# Designing a minibinder against a Bacillota cyclase

The target is a cyclase from Bacillota, or possibly one domain of it.

Target sequence: MKIIDLSYTIDKNCMTCGTPWHEKVKLAPLGTLATVGRNTHSITLGSHTGTHMDAPLHFLDRTAGIDQVDLDKICGSCQVVNMTHKGTGDIVSLQDVKPLAVTKRMLFRFDWFRHWQTTQFYKDFPFFSEDAARYLVDGGMRVLALDTPSPDTGAAIGKMDDSPVHKILLKSDVTIIEYLTNTDQLDLTKSHTIFPLPLKLRDCDGAPSRVIVLEE

Starting binder sequence: SDIDLEKLTAKELKEEIEKVDEESGLDDEIVEQYLELFLEYYEDDENPEQNYIQLILTLENFIAYVESQ

Co-folded model of the target and the binder:
Amino acid sequence: MKIIDLSYTIDKNCMTCGTPWHEKVKLAPLGTLATVGRNTHSITLGSHTGTHMDAPLHFLDRTAGIDQVDLDKICGSCQVVNMTHKGTGDIVSLQDVKPLAVTKRMLFRFDWFRHWQTTQFYKDFPFFSEDAARYLVDGGMRVLALDTPSPDTGAAIGKMDDSPVHKILLKSDVTIIEYLTNTDQLDLTKSHTIFPLPLKLRDCDGAPSRVIVLEE
Amino acid sequence: SDIDLEKLTAKELKEEIEKVDEESGLDDEIVEQYLELFLEYYEDDENPEQNYIQLILTLENFIAYVESQ
């Protein structure tokens, strides 16, 4: 059994997509050993900071927050789908997903973490077509895990009008996990069990999450 | 416009954003939120390379917002 950590470090350099509604990380000392005999920090971060999980409340008013996520749904066997042939500007289409066995938890690997700490991370990353997303939901997928910033096009960032793939997924109570890293460490010939554990934040639209995979 | 972001001061950027707001009739609260975020990048001198990356991303998002109005 091997434990693989798929989570970004949350520090002052943790990227945001660059909108005012996504908070910049601040880790500020409050106490030190020299001053109060212990080290403590104030932690400021957004609900969608670094590796994180979306709740339906992210796009759907009067729906469940991240504190209500079903742990039996999000933790368990996970299919790792190799999509590393999808590059800048590419789309995961209906034709790409039809050959797949649709399973409850699917991790789509694009290796997009290679662009972390560059502007490219948020530009032209591979995303899903609406009909591909519907196909996966209809086939029984309940957890979508990505090493990209979003299942929707990056062209929507900064526009206030739409994220249709998020809405398709969240309306069907499909959990979305974004900003995975280290996904190139996953051995595609082995079995994987995912544990994406979000902070239990009351009535929030998402939470930073420590995401690990057990590989056997 | 063709602004050199490497040499742009916080004051100059604020003035350009306010000019665009006057010309486009944007939502004042959203514009103020963007202005505060831009100024935060200029005030944080701990990681200038990262701040420059975030400034570029934020400017592109502001432009996208303006164009979508």
């Amino acid at each position: 059994m091997k434990i693989i950590d798929l989570s970004y470090t949350i520090d002052k350099n943790c990227m945001t997509c660059g909108t005012p509604w996504h908070e910049k990380v601040k880790l500020a000392p409050l106490g030190t050993l020299a001053t109060v005999g212990r080290n403590t920090h104030s932690i400021t971060l957004g609900s969608h900071t670094g590796t994180h999980m979306d709740a339906p409340l992210h796009f759907l008013d009067r729906t469940a927050g991240i504190d209500q996520v079903d742990l039996d749904k999000i933790c368990g066997s996970c299919q790792v789908v190799n999509m590393t042939h999808k590059g800048t500007g590419d789309i995961v289409s209906l034709q790409d997903v039809k050959p797949l066995a649709v399973t409850k938890r699917m991790l789509f690997r694009f290796d997009w973490f290679r662009h972390w700490q560059t502007t490219q991370f948020y530009k032209d990353f591979p995303f899903f077509s609406e009909d591909a997303a519907r196909y996966l939901v209809d086939g029984g997928m309940r957890v979508l895990a990505l090493d990209t910033p979003s299942p929707d096009t990056g062209a929507a960032i900064g526009k206030m009008d739409d994220s249709p793939v998020h809405k398709i997924l969240l309306k069907s109570d499909v959990t979305i996990i974004e900003y995975l890293t280290n996904t190139d460490q996953l051995d595609l010939t082995k079995s994987h069990t995912i544990f994406p554990l979000p902070l239990k934040l009351r009535d929030c639209d998402g939470a930073p999450s420590r995401v690990i995979v057990l590989e056997e | 416009s063709d602004i050199d972001l490497e040499k742009l001061t916080a004051k100059e950027l604020k003035e350009e954003i306010e000019k665009v707001d006057e010309e486009s009739g944007l939502d004042d609260e959203i514009v103020e939120q963007y202005l505060e975020l831009f100024l935060e990048y200029y005030e944080d001198d701990e990681n200038p390379e990262q701040n420059y990356i975030q400034l570029i991303l934020t400017l592109e998002n502001f432009i996208a917002y303006v164009e979508s109005q």

All structures and binding effects described here, however plausible, are computed predictions and not measurements.

1. The starting binder is the first baseline, and we mutate its glutamine 54 to methionine. Gln54, in helix 3, hydrogen-bonds to the backbone and side chain of target Thr16. Predicted binding is essentially unaffected. Methionine lies against target Met15 and Thr16, so nonpolar contact may make up for the lost hydrogen bonds. The baseline stays.

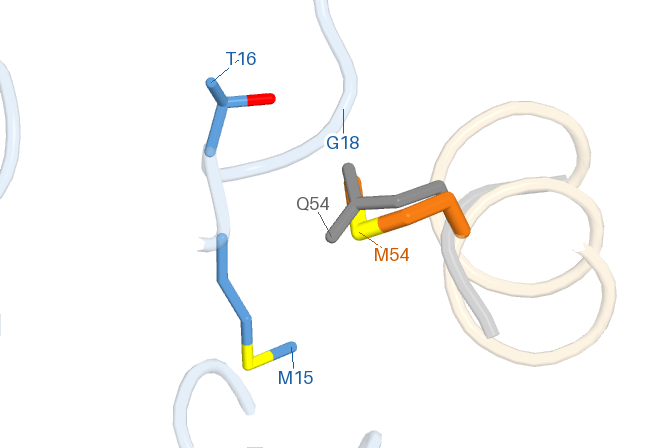
Glutamine 54 to methionine beside target Met15, Thr16 and Gly18, with the old side chain gray, the new one orange and target residues blue. Throughout, dashed lines are the polar contacts of just the one model drawn; the text follows the consensus of the predictions, so the two can differ.

2. This variant combines leucine 37 to threonine and leucine 57 to phenylalanine. Leu37, in helix 2, rests on target Thr19 and Pro20, and Leu57, in helix 3, on target Thr119 and Tyr122. With these mutations, the modelled complex seems more loosely bound. No reliable pose emerges, so we cannot tell whether the smaller threonine, the bulkier ring or both are responsible. Neither is kept.

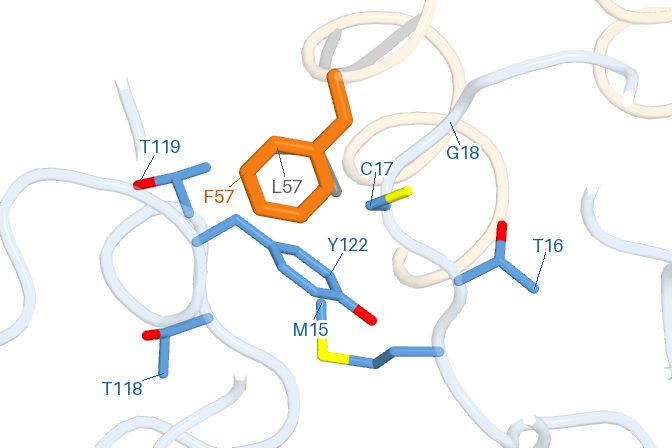
Leucine 57 to phenylalanine, with target Met15 through Gly18, Thr118, Thr119 and Tyr122.

3. We change glutamine 33 to isoleucine in helix 2, where the glutamine leans on target Pro20. The variant is predicted to underperform the baseline and is dropped. Its placement is too uncertain for contacts to explain the result, though a short, branched side chain may suit this spot less than a long, flexible one.

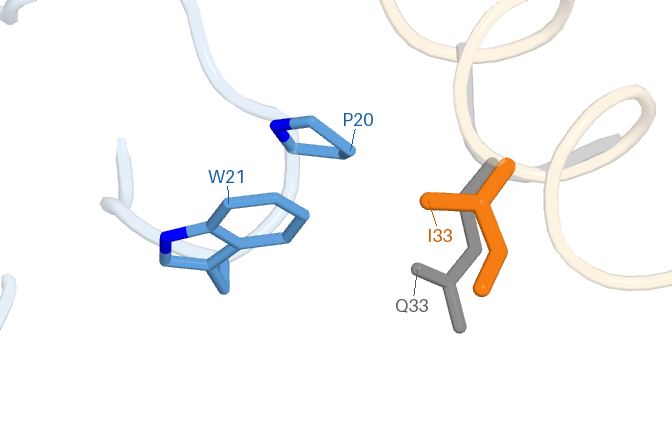
Glutamine 33 to isoleucine, with target Pro20 and Trp21.

4. At the same contact with target Pro20, we try glutamine 33 to arginine. Following this mutation, the binder is expected to bind more strongly, and it becomes the baseline. Arginine still rests on Pro20, and the gains appear elsewhere: binder Glu6 now hydrogen-bonds to target Thr119 and forms a salt bridge with target Lys123. Binder Thr58 loosens its hold on target Gly18. The benefit may come indirectly, from a shift in how the binder sits.

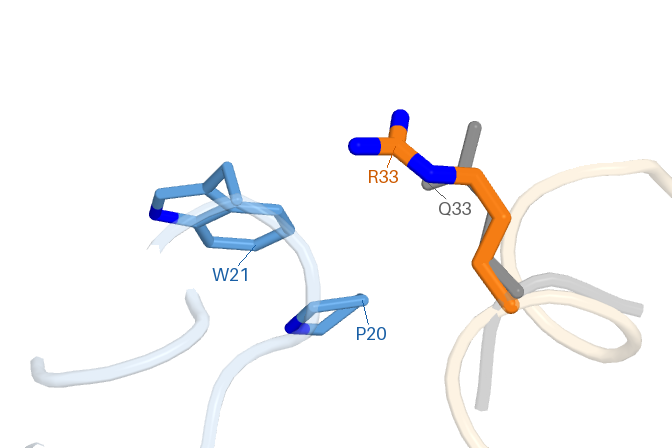
Glutamine 33 to arginine, with target Pro20 and Trp21.

5. Next comes arginine 33 to methionine, again facing target Pro20. The model says this weakens the interface. Methionine reaches target Trp21 as well as Pro20, but binder Glu6 loses its links to target Thr119 and Lys123. Extra local packing apparently does not repay that distant loss, and Arg33 stays.

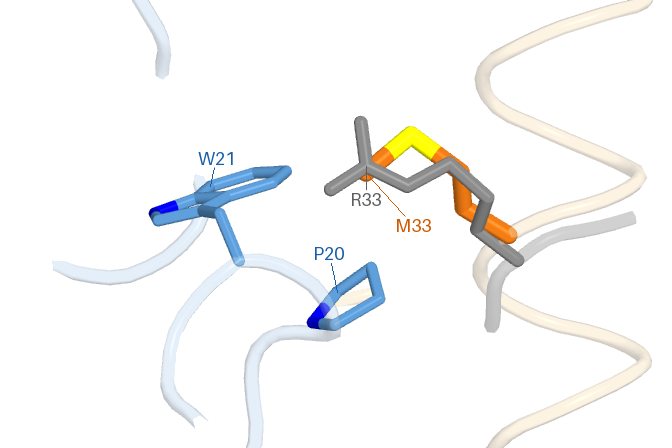
Arginine 33 to methionine, with target Pro20 and Trp21.

6. We pair leucine 57 to methionine with glutamate 60 to lysine, both in helix 3. Leu57 sits against target Thr119 and Tyr122, and Glu60 forms a salt bridge with target Lys123. For this variant, predicted binding is worse. Methionine keeps the leucine's partners, while Lys60 hardly reaches Lys123. Replacing an attraction with like charges is the likelier cause, although the pair does not isolate it. Both are discarded.

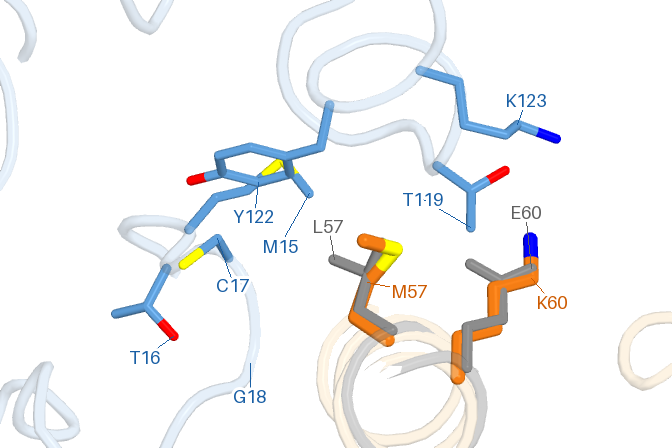
Leucine 57 to methionine and glutamate 60 to lysine, with target Met15 through Gly18, Thr119, Tyr122 and Lys123.

7. Now we make leucine 57 to glutamine alone, at the contact with target Thr119 and Tyr122. Predicted binding suffers. Glutamine hydrogen-bonds to the backbone of target Cys17 and still touches Tyr122, but leaves Thr119. Burying an amide costs its interactions with water, which the new bond probably does not repay. Leu57 is retained.

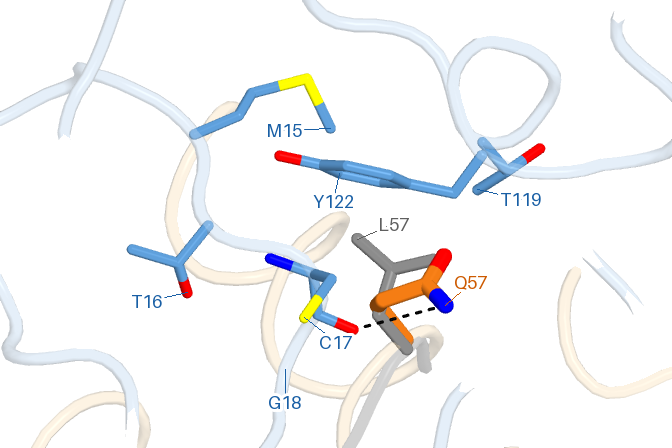
Leucine 57 to glutamine, with target Met15 through Gly18, Thr119 and Tyr122.

8. The mutation is threonine 58 to isoleucine, in helix 3, where threonine only grazes target Gly18 in the baseline. With it, the modelled complex seems more tightly bound. Isoleucine settles against Gly18, and binder Gln50 gains a hydrogen bond to target Gln117. Glycine has no side chain to shield its backbone, and a larger nonpolar group plausibly covers that surface better. Ile58 joins Arg33 in the baseline.

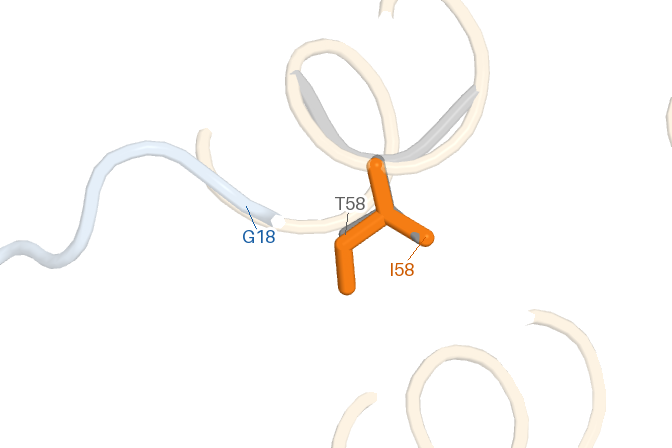
Threonine 58 to isoleucine, with target Gly18.

9. We combine leucine 37 to phenylalanine with glutamate 60 to lysine. In the baseline, Leu37 touches target Thr19, and Glu60 pairs with target Lys123. The variant is predicted to fall far short of the baseline, and neither mutation is kept. There is no trustworthy pose to inspect. Lys60 has now appeared in two weaker variants, which casts suspicion on the charge reversal without clearing phenylalanine.

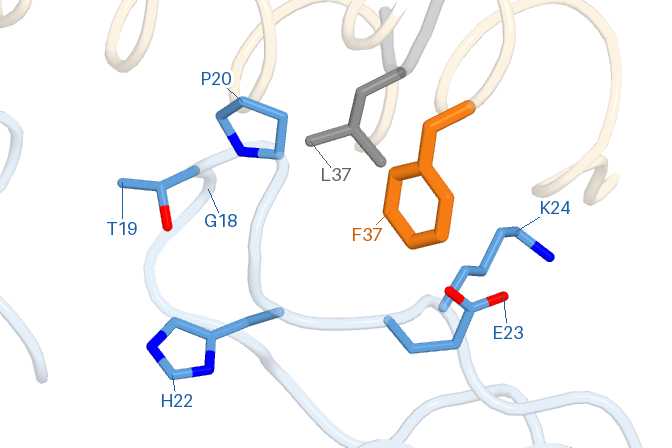
Leucine 37 to phenylalanine, with the variant laid onto the earlier design's pose beside target Gly18 through Pro20 and His22 through Lys24.

10. This variant carries asparagine 47 to aspartate and proline 48 to asparagine. Asn47, in the loop before helix 3, touches target Lys12 and hydrogen-bonds to target Asn13; Pro48 has no lasting contact with the target. After these mutations, the binder is expected to bind about as strongly as before. Neither new residue engages the target consistently, which suggests that the Asn47 contacts contribute little. The baseline is unchanged.

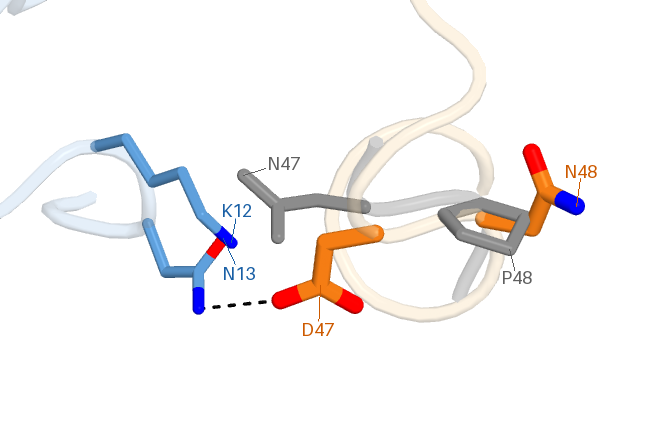
Asparagine 47 to aspartate and proline 48 to asparagine, with target Lys12 and Asn13.

11. We try leucine 37 to phenylalanine together with leucine 59 to threonine. Leu37 contacts target Thr19, whereas Leu59, in helix 3, makes no steady contact with the target. The model says the pair strengthens the interface, and both enter the baseline. The ring spreads across target Thr16, Gly18, Thr19 and Pro20, while Thr59 stays off the interface. Broader coverage of this loop is the natural explanation, though an indirect effect of Thr59 cannot be excluded. The result also adds to the suspicion of Lys60 in variant 9.

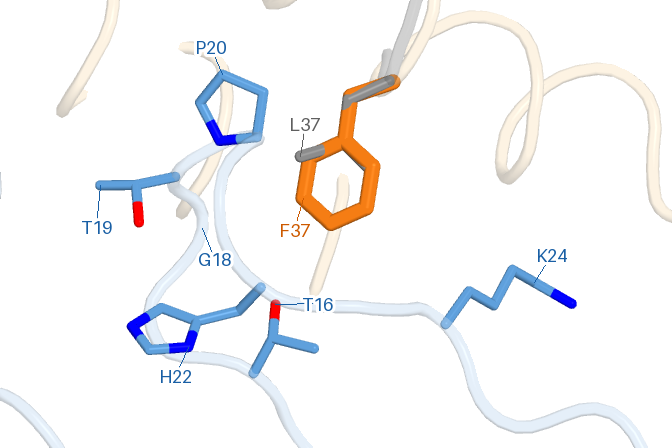
Leucine 37 to phenylalanine, with target Thr16, Gly18, Thr19, Pro20, His22 and Lys24.

12. Here we make isoleucine 56 to threonine and isoleucine 58 to methionine. These helix 3 residues lie against target Thr119 and Gly18, respectively. For this variant, computed binding is much worse. Both replacements keep their partners, but binder Phe37 slips off target Gly18, and binder Gln54 no longer packs against target Thr16. The fit around that loop may be disturbed, though we cannot assign the loss to either mutation. Both isoleucines stay.

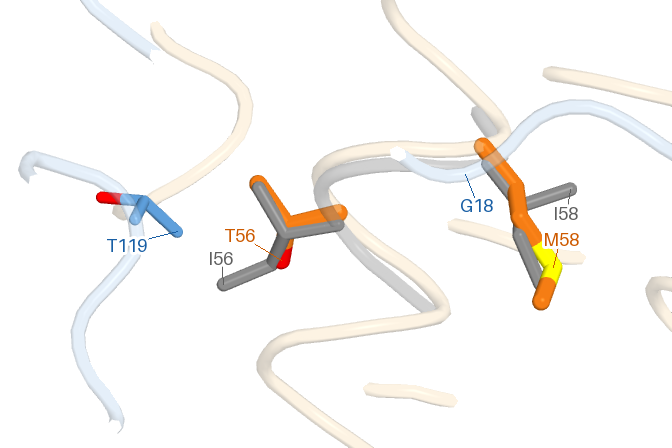
Isoleucine 56 to threonine and isoleucine 58 to methionine, with target Gly18 and Thr119.

13. We mutate tyrosine 41 to glutamate in helix 2, where the tyrosine lies against target Lys24. Predicted binding suffers badly. Despite its opposite charge, glutamate scarcely meets the lysine, and binder Glu40 also loses its packing there. New contacts with target Gly158 and Lys159 do not compensate. A lysine offers a long hydrocarbon stem as well as a charge, and the ring probably serves to cover that stem. Tyr41 remains.

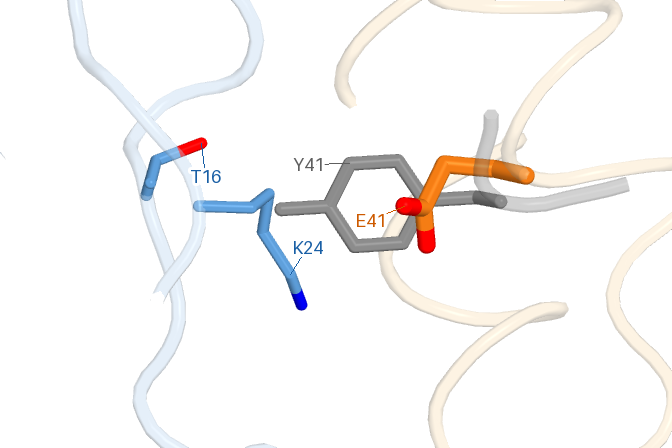
Tyrosine 41 to glutamate, with target Thr16 and Lys24.

14. We test isoleucine 56 to asparagine, at the contact with target Thr119. With this mutation, the modelled complex seems far more loosely bound, so the baseline stands. Asparagine makes no stable contact with the target, and binder Glu6 lets go of target Thr119 and Lys123. Together with variant 12, this suggests that position 56 needs nonpolar bulk.

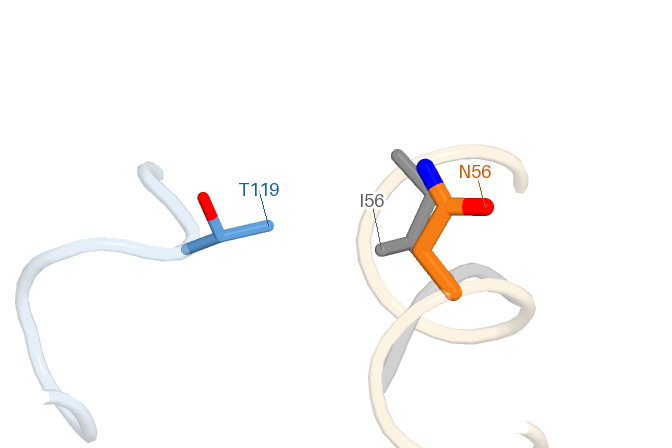
Isoleucine 56 to asparagine, with target Thr119.

15. We shorten a helix 3 side chain with glutamine 50 to asparagine. Gln50 touches target Asn13 and Gln117. The variant is predicted to perform much like the baseline and is not adopted. Asparagine hydrogen-bonds to Gln117 and to the backbone of Asn13. These bonds may bring little net gain because water can satisfy the same groups.

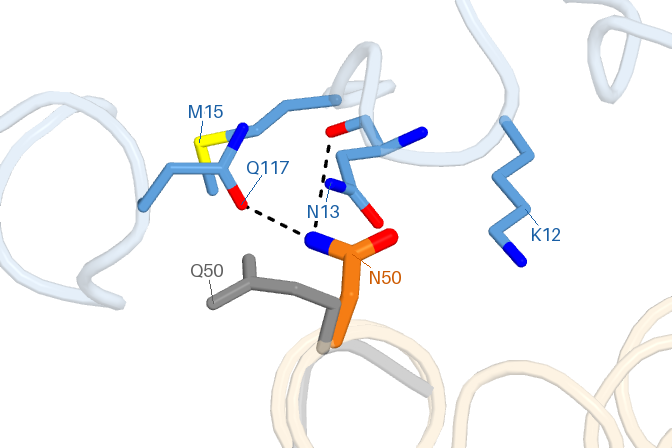
Glutamine 50 to asparagine, with target Lys12, Asn13, Met15 and Gln117.

16. We change isoleucine 58 to glutamine, at the contact with target Gly18. Following this mutation, the binder is expected to bind more weakly. Glutamine still touches Gly18, but binder Asn61 loses its hydrogen bond to that residue's backbone. The compact, nonpolar isoleucine may cover the glycine better and help hold Asn61 in place, and it is retained.

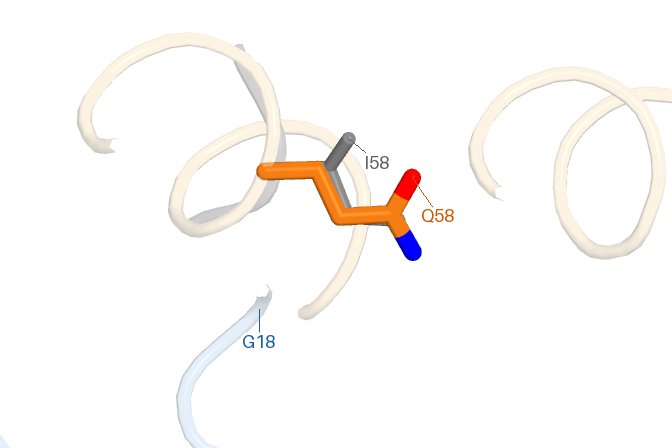
Isoleucine 58 to glutamine, with target Gly18.

The best design overall is variant 11, which carries Arg33, Phe37, Ile58 and Thr59. It is predicted to bind far better than the starting design, and its interface is modelled with confidence.

Final binder sequence: SDIDLEKLTAKELKEEIEKVDEESGLDDEIVERYLEFFLEYYEDDENPEQNYIQLILITENFIAYVESQ

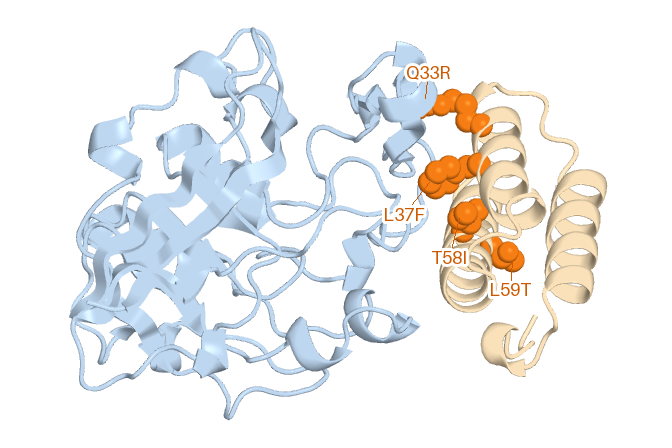
The whole final complex, with the target pale blue, the binder pale orange and side chains that differ from the start as orange spheres.

What does this target want from a binder? Along its loop from Thr16 to Pro20, the predictions favor nonpolar cover, with an aromatic ring at binder position 37 and isoleucine at 58, while binder Asn61 hydrogen-bonds to the loop's backbone. Arginine is the best residue tried at binder position 33, perhaps for indirect reasons. Around target Thr119 and Tyr122, they favor aliphatic side chains at binder positions 56 and 57. Target Lys123 is best met by acidic partners, binder Glu6 and Glu60, and target Lys24 by the ring of binder Tyr41.

Binder positions 47, 48, 50 and 54 tolerate the substitutions tried. The predictions argue against polar replacements at 56, 57 and 58, glutamate at 41, isoleucine or methionine at 33 and, on the evidence of paired mutations only, lysine at 60.